The target was a UDP-glucose/GDP-mannose dehydrogenase dimerisation domain-containing protein from Archaea.

Target sequence: MWGIGGVWLLRDKDEFHLVVVKSTVVPRTTEDVVIPLLEKCSGKRVGEGFGVCMNPEFLTEIASTWSEEKGANRDFFSEDRIVIGEYDKRSGDILEEIYKPLKKPIFRTNLKTAEIIKYASNCMLATKISYWNEIFLICKELGIDSQLVADIVALDPRIGKYGTVHGKAFGGKCLPKDLKAFITFANKHHKTKLLKATDQINDEIREKFGVRE

Starting minibinder: MSLYEELVELAETKEPVSLREVLEVIAKHLDSGEPFVVIIEIDPDPPAGLDPIEAEREGKFKIRVHLFIFDDSQ

The two are predicted to dock like this:
């Protein structure tokens, strides 16, 4: 469901218009699609007539409620860390002021870096899942309890427990599409090997064992 | 009409709303005298086979808009 999430009052007056994209988009989307459309439709130029930020969301590890009516406010401000991709310093300064009361770590970077950070996170999670699914396939052939293996290995804090869920393909709204979208984007610049294998393993697991909901 | 009023009207008259449509409304207000910050949230899991911009063009995913207005009282 779409709509107005809220109207917020800012204390300090600043004659400035800021447009923030808070989404998972492939690198350069804000620069190559959003900014040109705003410039064309407004007759203004970014950096002169308005500011732009890219602000990726990191709530996908938890069941997001921002598509539900009652959870909207909590979803918006529940992030553990904040990444601000700024077109220029002024754009980032304004968005930082909005997030400052949350008292979370704030990281400032450029637009395309902010866009890729979200994909890098999701692709790493997907890769961890496909790795353990491949170990699962091997363990299954050998009659080994792969969950016992994963639980013991995960005690190493350099590895950790996150991503050791296995036996089903990853699914949901984010990981399969984000992985495939990033592979398509990245292959224009560098042939993906690890990410391609991650995707292929997940397809095999989906076919044989189904999807984790 | 204010940015807020147009965004409300768009939300009431169209379902689902595309990113392009939201950006077009916002663009009309970039030369207004009233400063604002607008945050556009996009459902990060668009329909199968579409990237977020392509899914937006097809009108196939959800958008949530947060509008921040500077307090002008005083």
């Amino acid at each position: 469901m779409w709509g107005i999430g809220g109207v917020w009052l800012l204390r300090d007056k600043d004659e400035f218009h800021l447009v923030v994209v808070k989404s998972t988009v492939v690198p350069r989307t804000t620069e190559d699609v959003v900014i040109p459309l705003l410039e064309k439709c407004s007759g203004k130029r970014v950096g002169e007539g308005f500011g732009v930020c890219m602000n990726p969301e990191f709530l996908t590890e938890i069941a997001s409620t921002w598509s539900e009516e009652k959870g909207a406010n909590r979803d918006f401000f529940s992030e553990d860390r904040i990444v601000i991709g700024e077109y220029d310093k002024r754009s980032g300064d304004i968005l930082e002021e909005i997030y400052k009361p949350l008292k979370k770590p704030i990281f400032r970077t450029n637009l395309k870096t902010a866009e890729i950070i979200k994909y890098a996170s999701n692709c790493m999670l997907a890769t961890k899942i496909s790795y353990w699914n491949e170990i699962f396939l091997i363990c299954k052939e050998l009659g080994i309890d792969s969950q016992l293996v994963a639980d013991i290995v995960a005690l190493d804090p350099r590895i950790g427990k996150y991503g050791t869920v296995h036996g089903k393909a990853f699914g949901g709204k984010c990981l399969p599409k984000d992985l495939k979208a990033f592979i398509t984007f990245a292959n224009k610049h560098h042939k993906t090997k690890l990410l391609k294998a991650t995707d292929q393993i997940n397809d095999e697991i989906r076919e044989k064992f189904g999807v984790r909901e | 009409m204010s940015l807020y009023e147009e965004l409300v009207e768009l939300a009431e008259t169209k379902e689902p709303v595309s990113l392009r449509e939201v950006l077009e409304v916002i663009a009309k207000h970039l030369d207004s005298g009233e400063p604002f910050v607008v945050i556009i949230e996009i459902d990060p899991d668009p329909p199968a086979g579409l990237d977020p911009i392509e899914a937006e063009r097809e009108g196939k995913f959800k958008i949530r808009v947060h509008l921040f207005i500077f307090d002008d009282s005083q």

All structures and binding outcomes described here were computed, and none was measured.

## Round 1

The first binder mutations were I26->M in helix 2 and D45->E in a loop. I26 had only grazed target V19, and D45 target K173 and K177. The variant scored far below the starting design, which served as the reference. It could not be placed reliably on the target, and such slight contacts did not explain why.

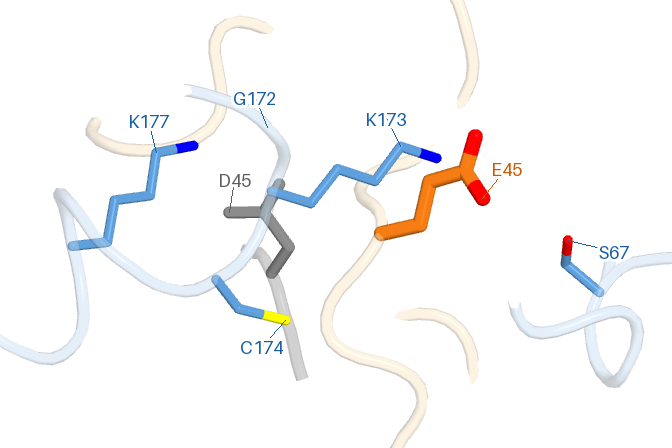
D45->E overlaid on the reference pose near target K173 and K177, with the old side chain gray, the new one orange and target residues blue. Dashes in these pictures mark polar contacts in a single prediction; a bond that most other predictions lack is treated as absent in the text.

## Round 2

L30->K was paired with A48->G. In helix 2, binder L30 had rested against target H17, L38, S42 and F50, while A48 brushed target K177. Predicted binding was far weaker, and no dependable pose emerged. A charge in this partly hydrophobic patch was the likelier cause.

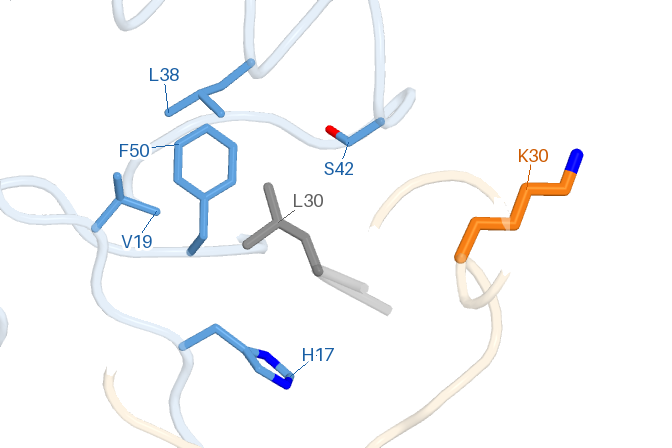
L30->K overlaid on the reference pose among target H17, L38, S42 and F50.

## Round 3

I39->D and H66->T altered both binder strands. I39 had contacted target V20, K22 and F76, and H66 target G5 and F76. This pair scored far below the reference, leaving the binding mode uncertain. Aspartate, charged and a poor strand former, probably suited the largely nonpolar site badly.

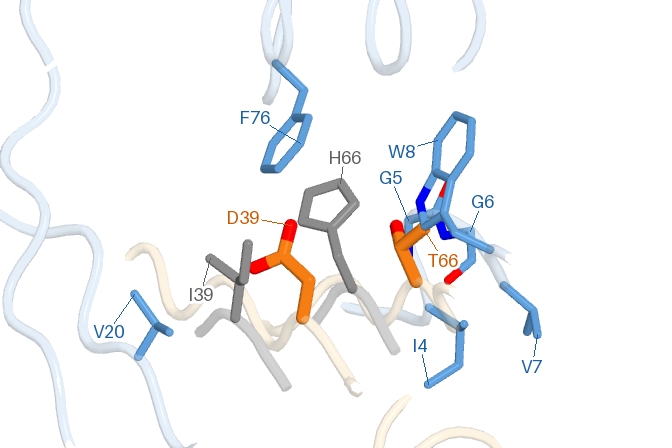
I39->D and H66->T overlaid on the reference pose near target G5, V20 and F76.

## Round 4

Two binder loops received P35->G and S73->D. P35, just before strand 1, had lain against target D14 and E15, whereas S73 had no lasting contact. Predicted binding was stronger, and the variant became the reference. G35 formed a backbone hydrogen bond with target D14, plausibly because glycine has the flexibility and amide hydrogen that proline lacks. D73 made no persistent contact, although its contribution could not be excluded.

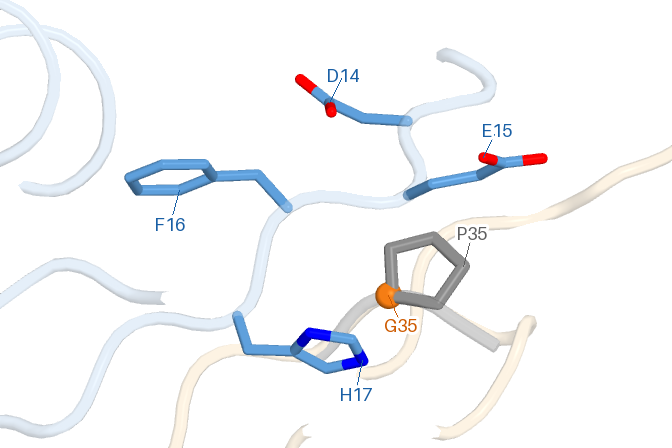
P35->G beside target D14 and E15.

## Round 5

E15->W and H66->F replaced a binder loop residue that skimmed target W2 and a strand 2 residue lying on target G5. The result scored far below the reference. W15 packed against target W2 and F66 against target G5 and W8, while binder R64 lost its contact with G5. Added aromatic packing was thus no guarantee of improvement, and the contacts left the large drop unexplained.

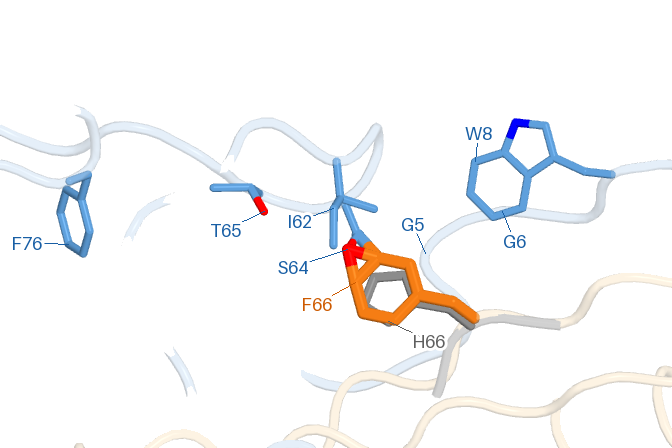
H66->F near target G5, W8 and F76.

## Round 6

A27->E was combined with V65->P. Binder A27 had faced target C41 and S42, while V65, in strand 2, touched target W2 and paired with the backbone of G3 and G5. Predicted binding became far weaker, with no reliable pose. Proline may have distorted the strand, or glutamate may have crowded a site that fitted alanine.

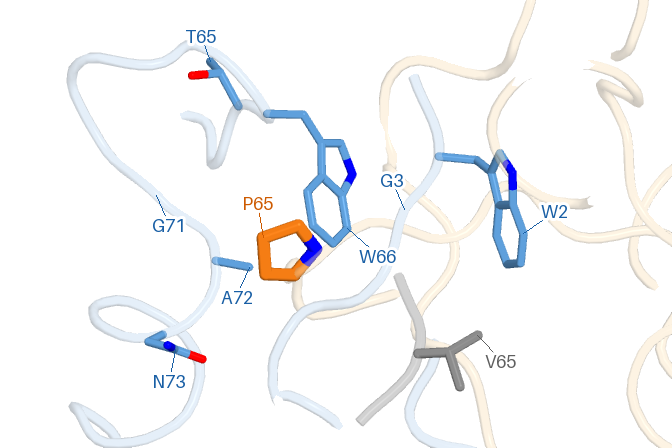
V65->P overlaid on the reference pose near target W2 and G3.

## Round 7

R64->Y and F68->Y both fell in binder strand 2, where R64 had touched target G5 and F68 had nestled among target W8, L10 and I98. The variant scored below the reference. In a shifted pose, Y64 met target W2, and Y68 lay on target G6 and bonded to the backbone of V7. Binder helix 1 lost contacts with target W2 and V7. The added hydroxyl at position 68 may have been unwelcome in the hydrophobic site.

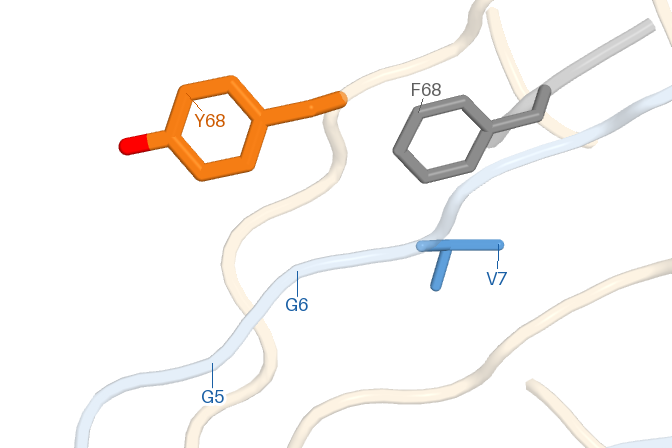
F68->Y near target G5, G6 and V7, with the old binder overlaid on the new pose.

## Round 8

The loop mutations E34->Q and P46->S came next. The backbone of binder E34 had hydrogen-bonded to target H17, and P46 had scarcely reached target K177. Scoring above the reference, this variant replaced it. Q34 kept the H17 bond, and the S46 backbone bonded to K177. A more pliable loop may have helped, as might removing a negative charge near target D14 and E15.

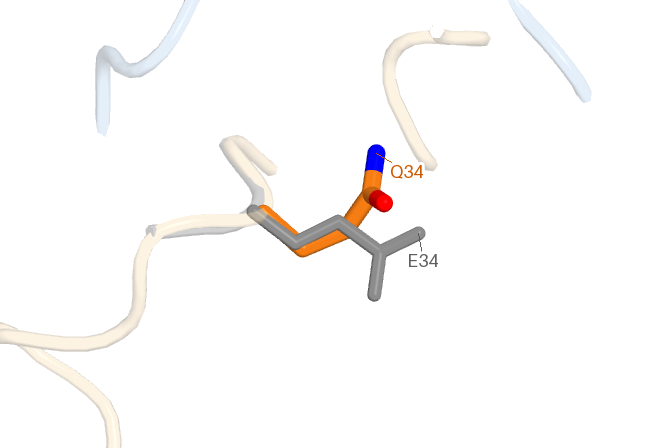
E34->Q, with no target residue close enough to be drawn.

## Round 9

K14->E and G35->L changed binder loop residues whose backbones had bonded to target W2 and D14, respectively. Predicted binding was far weaker, and the complex could not be modelled with confidence. Position 35 may have needed a conformation easiest for glycine, though the charge reversal could also have been responsible.

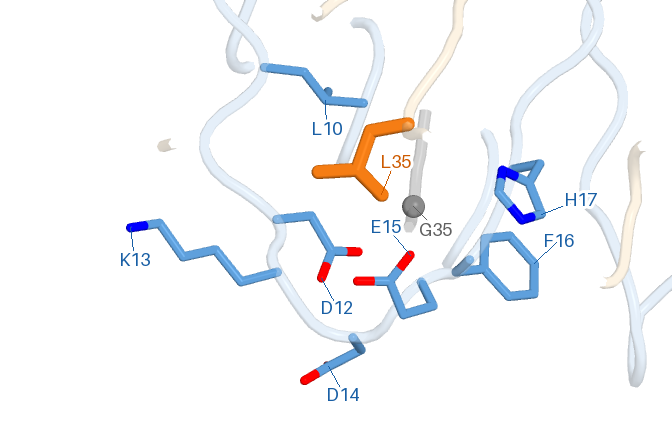
G35->L near target D14, E15 and F16.

## Round 10

This round introduced L7->I in helix 1 and D31->N in a loop. Binder L7 had contacted target I4, and D31 had lightly touched target H17 and K44. The pair scored below the reference. I7 still met I4, and N31 gained a hydrogen bond to the backbone of target S42, so the contacts offered no clear reason.

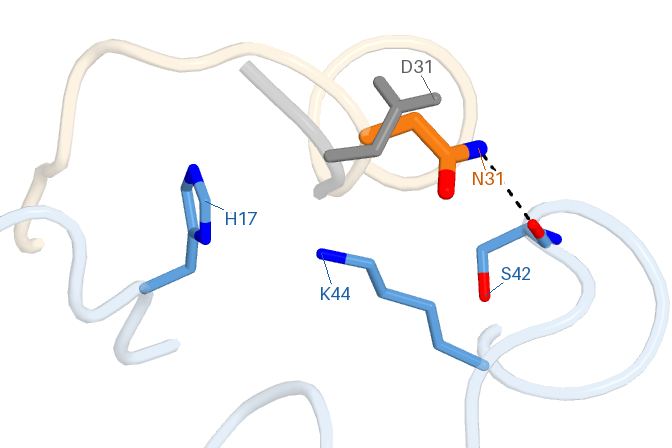
D31->N near target H17, S42 and K44.

## Round 11

L30->E was tested with F70->M. Binder L30 had occupied the patch formed by target H17, L38, S42 and F50, and F70, in strand 2, had leaned on target L10 and D14. Far weaker predicted binding followed, without a trustworthy pose. Together with round 2, this suggested that position 30 tolerated neither charge, although neither substitution was tested alone.

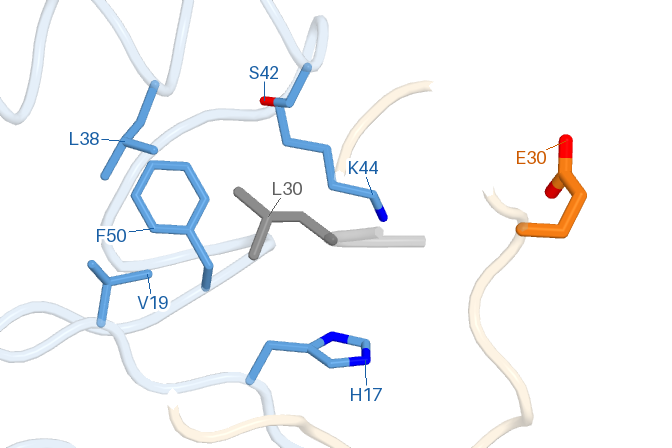
L30->E overlaid on the reference pose among target H17, L38, S42 and F50.

## Round 12

L23->V shortened a binder helix 2 side chain that met target V34, L37 and L38, while V38->Y enlarged one in strand 1 that rested on target V19. The variant scored far below the reference. Y38 kept the strand pairing and added a hydrogen bond to target H17, but the pose moved, and V23 exchanged target V34 for C41. The altered side-chain sizes probably disturbed how helix and strand fitted the target together.

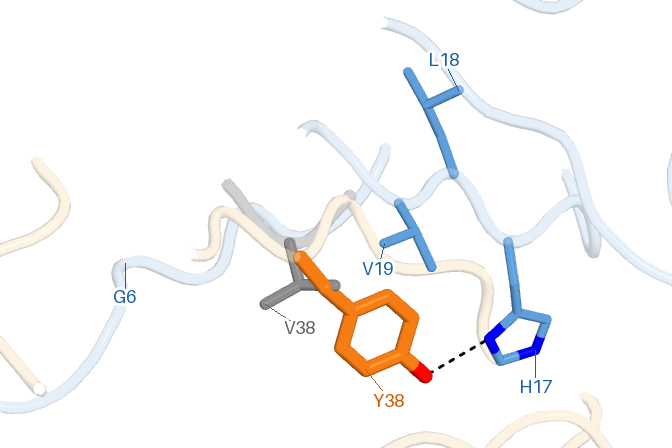
V38->Y beside target H17, L18 and V19.

## Round 13

V17->I and V37->Y replaced two binder valines, one in a loop against target W2 and one in strand 1 against target L18 and I98. Predicted binding proved far weaker. No convincing pose was found, perhaps because tyrosine was too large for the hydrophobic space at position 37.

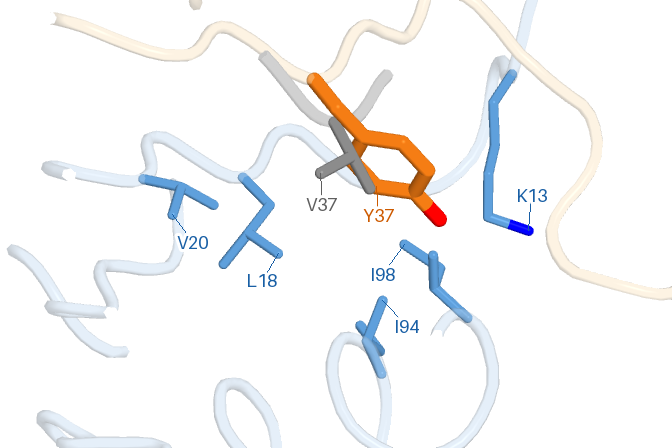
V37->Y near target L18, I94 and I98.

## Round 14

V38->G accompanied K62->M. Binder V38 had covered target V19 and paired with the backbone of L18 and V20, while K62, in a loop, touched target M1. The design scored far below the reference and could not be positioned reliably. Glycine probably removed useful packing and loosened the strand. With round 12, this pointed to a preference for a medium-sized side chain at position 38.

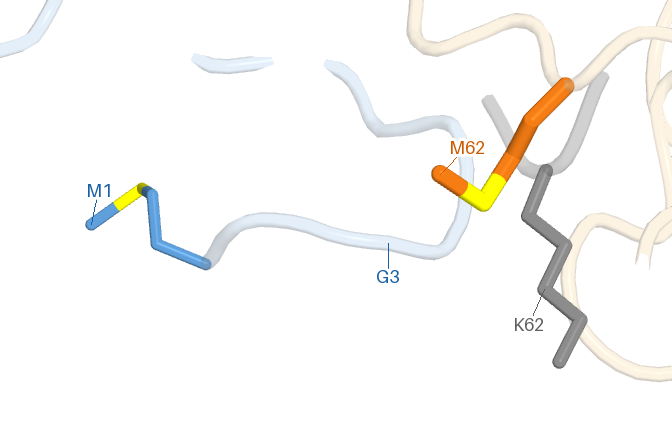
K62->M beside target M1 and G3.

## Round 15

Binder strand 2 received V65->Y and I69->L. V65 had paired with the backbone of target G3 and G5, and I69 with that of target W8 and L10 while touching L9. Predicted binding was stronger, and both mutations entered the reference. L69 preserved the contacts of isoleucine, whereas Y65 lost its backbone bonds and only grazed target G5 and G6. Elsewhere, binder P44 gained contact with target C174. These changes did not readily explain the gain, but suggested that the bonds at position 65 were dispensable.

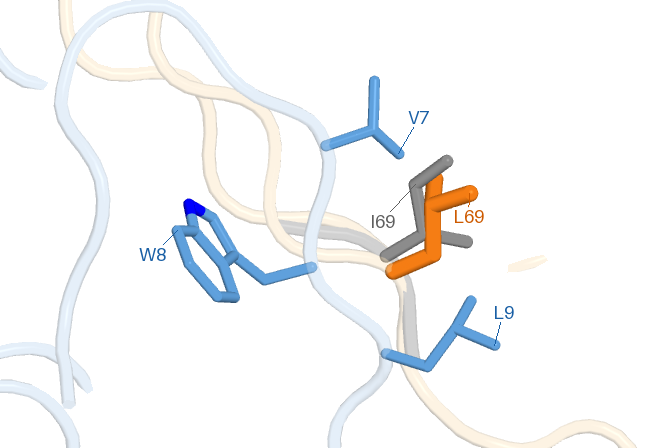
I69->L beside target V7, W8 and L9.

## Round 16

L30->A was made alongside D43->E. Binder L30 had packed against target H17, S42, K44 and F50, while the loop residue D43 had no regular partner. The variant scored far below the reference. A30 made only a backbone hydrogen bond to target K44, E43 hardly reached target K177, and binder P44 and D45 lost their packing on target C174 and K173. Alanine was probably too small to replace leucine, though the disturbed loop may also have mattered.

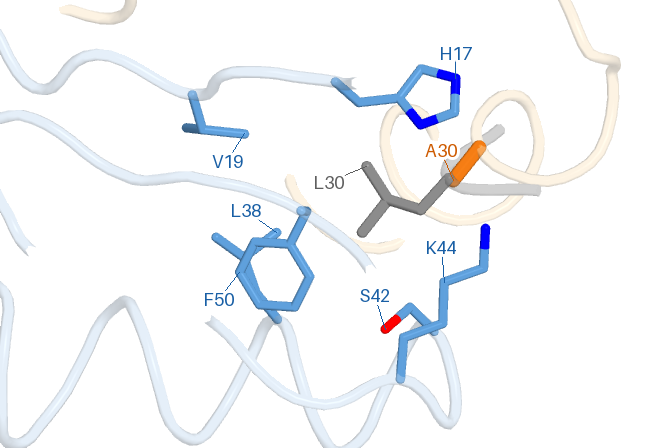
L30->A among target H17, S42, K44 and F50.

## Round 17

P44->A was coupled with E54->G. Binder P44, in a loop, had lain against target L59 and C174 with its backbone bonded to K177, while E54, in helix 3, made no sustained contact. Predicted binding was far weaker. Neither new residue held a target contact, and binder E41 and I42 lost interactions with target K22. Proline may have anchored the end of strand 1, although glycine could also have destabilised helix 3.

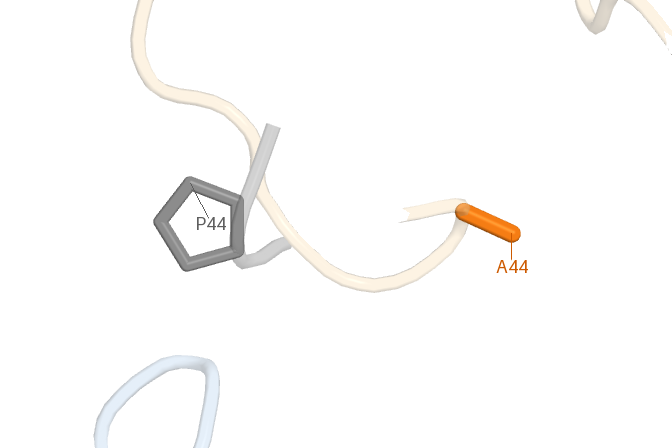
P44->A with the old binder overlaid on the new pose and no target residue close enough to be drawn.

## The final design

The best design came from round 15 and scored far above the start, with a confidently predicted interface. It carried E34->Q, P35->G, P46->S, V65->Y, I69->L and S73->D, which arrived in pairs and could not be credited individually.

Final sequence: MSLYEELVELAETKEPVSLREVLEVIAKHLDSGQGFVVIIEIDPDSPAGLDPIEAEREGKFKIRYHLFLFDDDQ

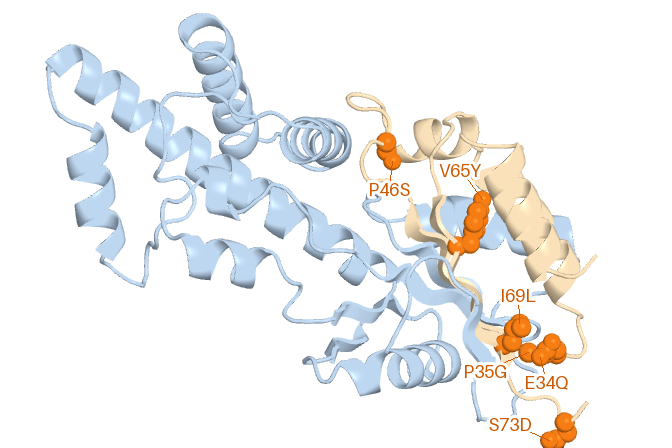
The final complex, with the target pale blue, the binder pale orange and the side chains that differ from the start as orange spheres.

The predictions favored a binder that paired two strands with the target backbone: binder residues 36 to 42 along target F16 to K22, and 67 to 71 along target G6 to D12. Aliphatic side chains suited binder positions 37 to 39 and 69, and phenylalanine suited 68, against target W8, L10 and I98. Helix 2 did best with leucines at 23 and 30 and a small alanine at 27, together covering target V34, L37, L38, C41, S42 and F50. In the loops, the favored design had glycine at 35 and proline at 44, while binder D45, D51 and D73 formed salt bridges with target K173, K188 and K13, respectively.

Within the limits of paired mutations, the predictions argued against charge at binder positions 27, 30 and 39, tyrosine at 37, 38 and 68, proline within strand 2, and trimming the side chains at 30, 38 and 44.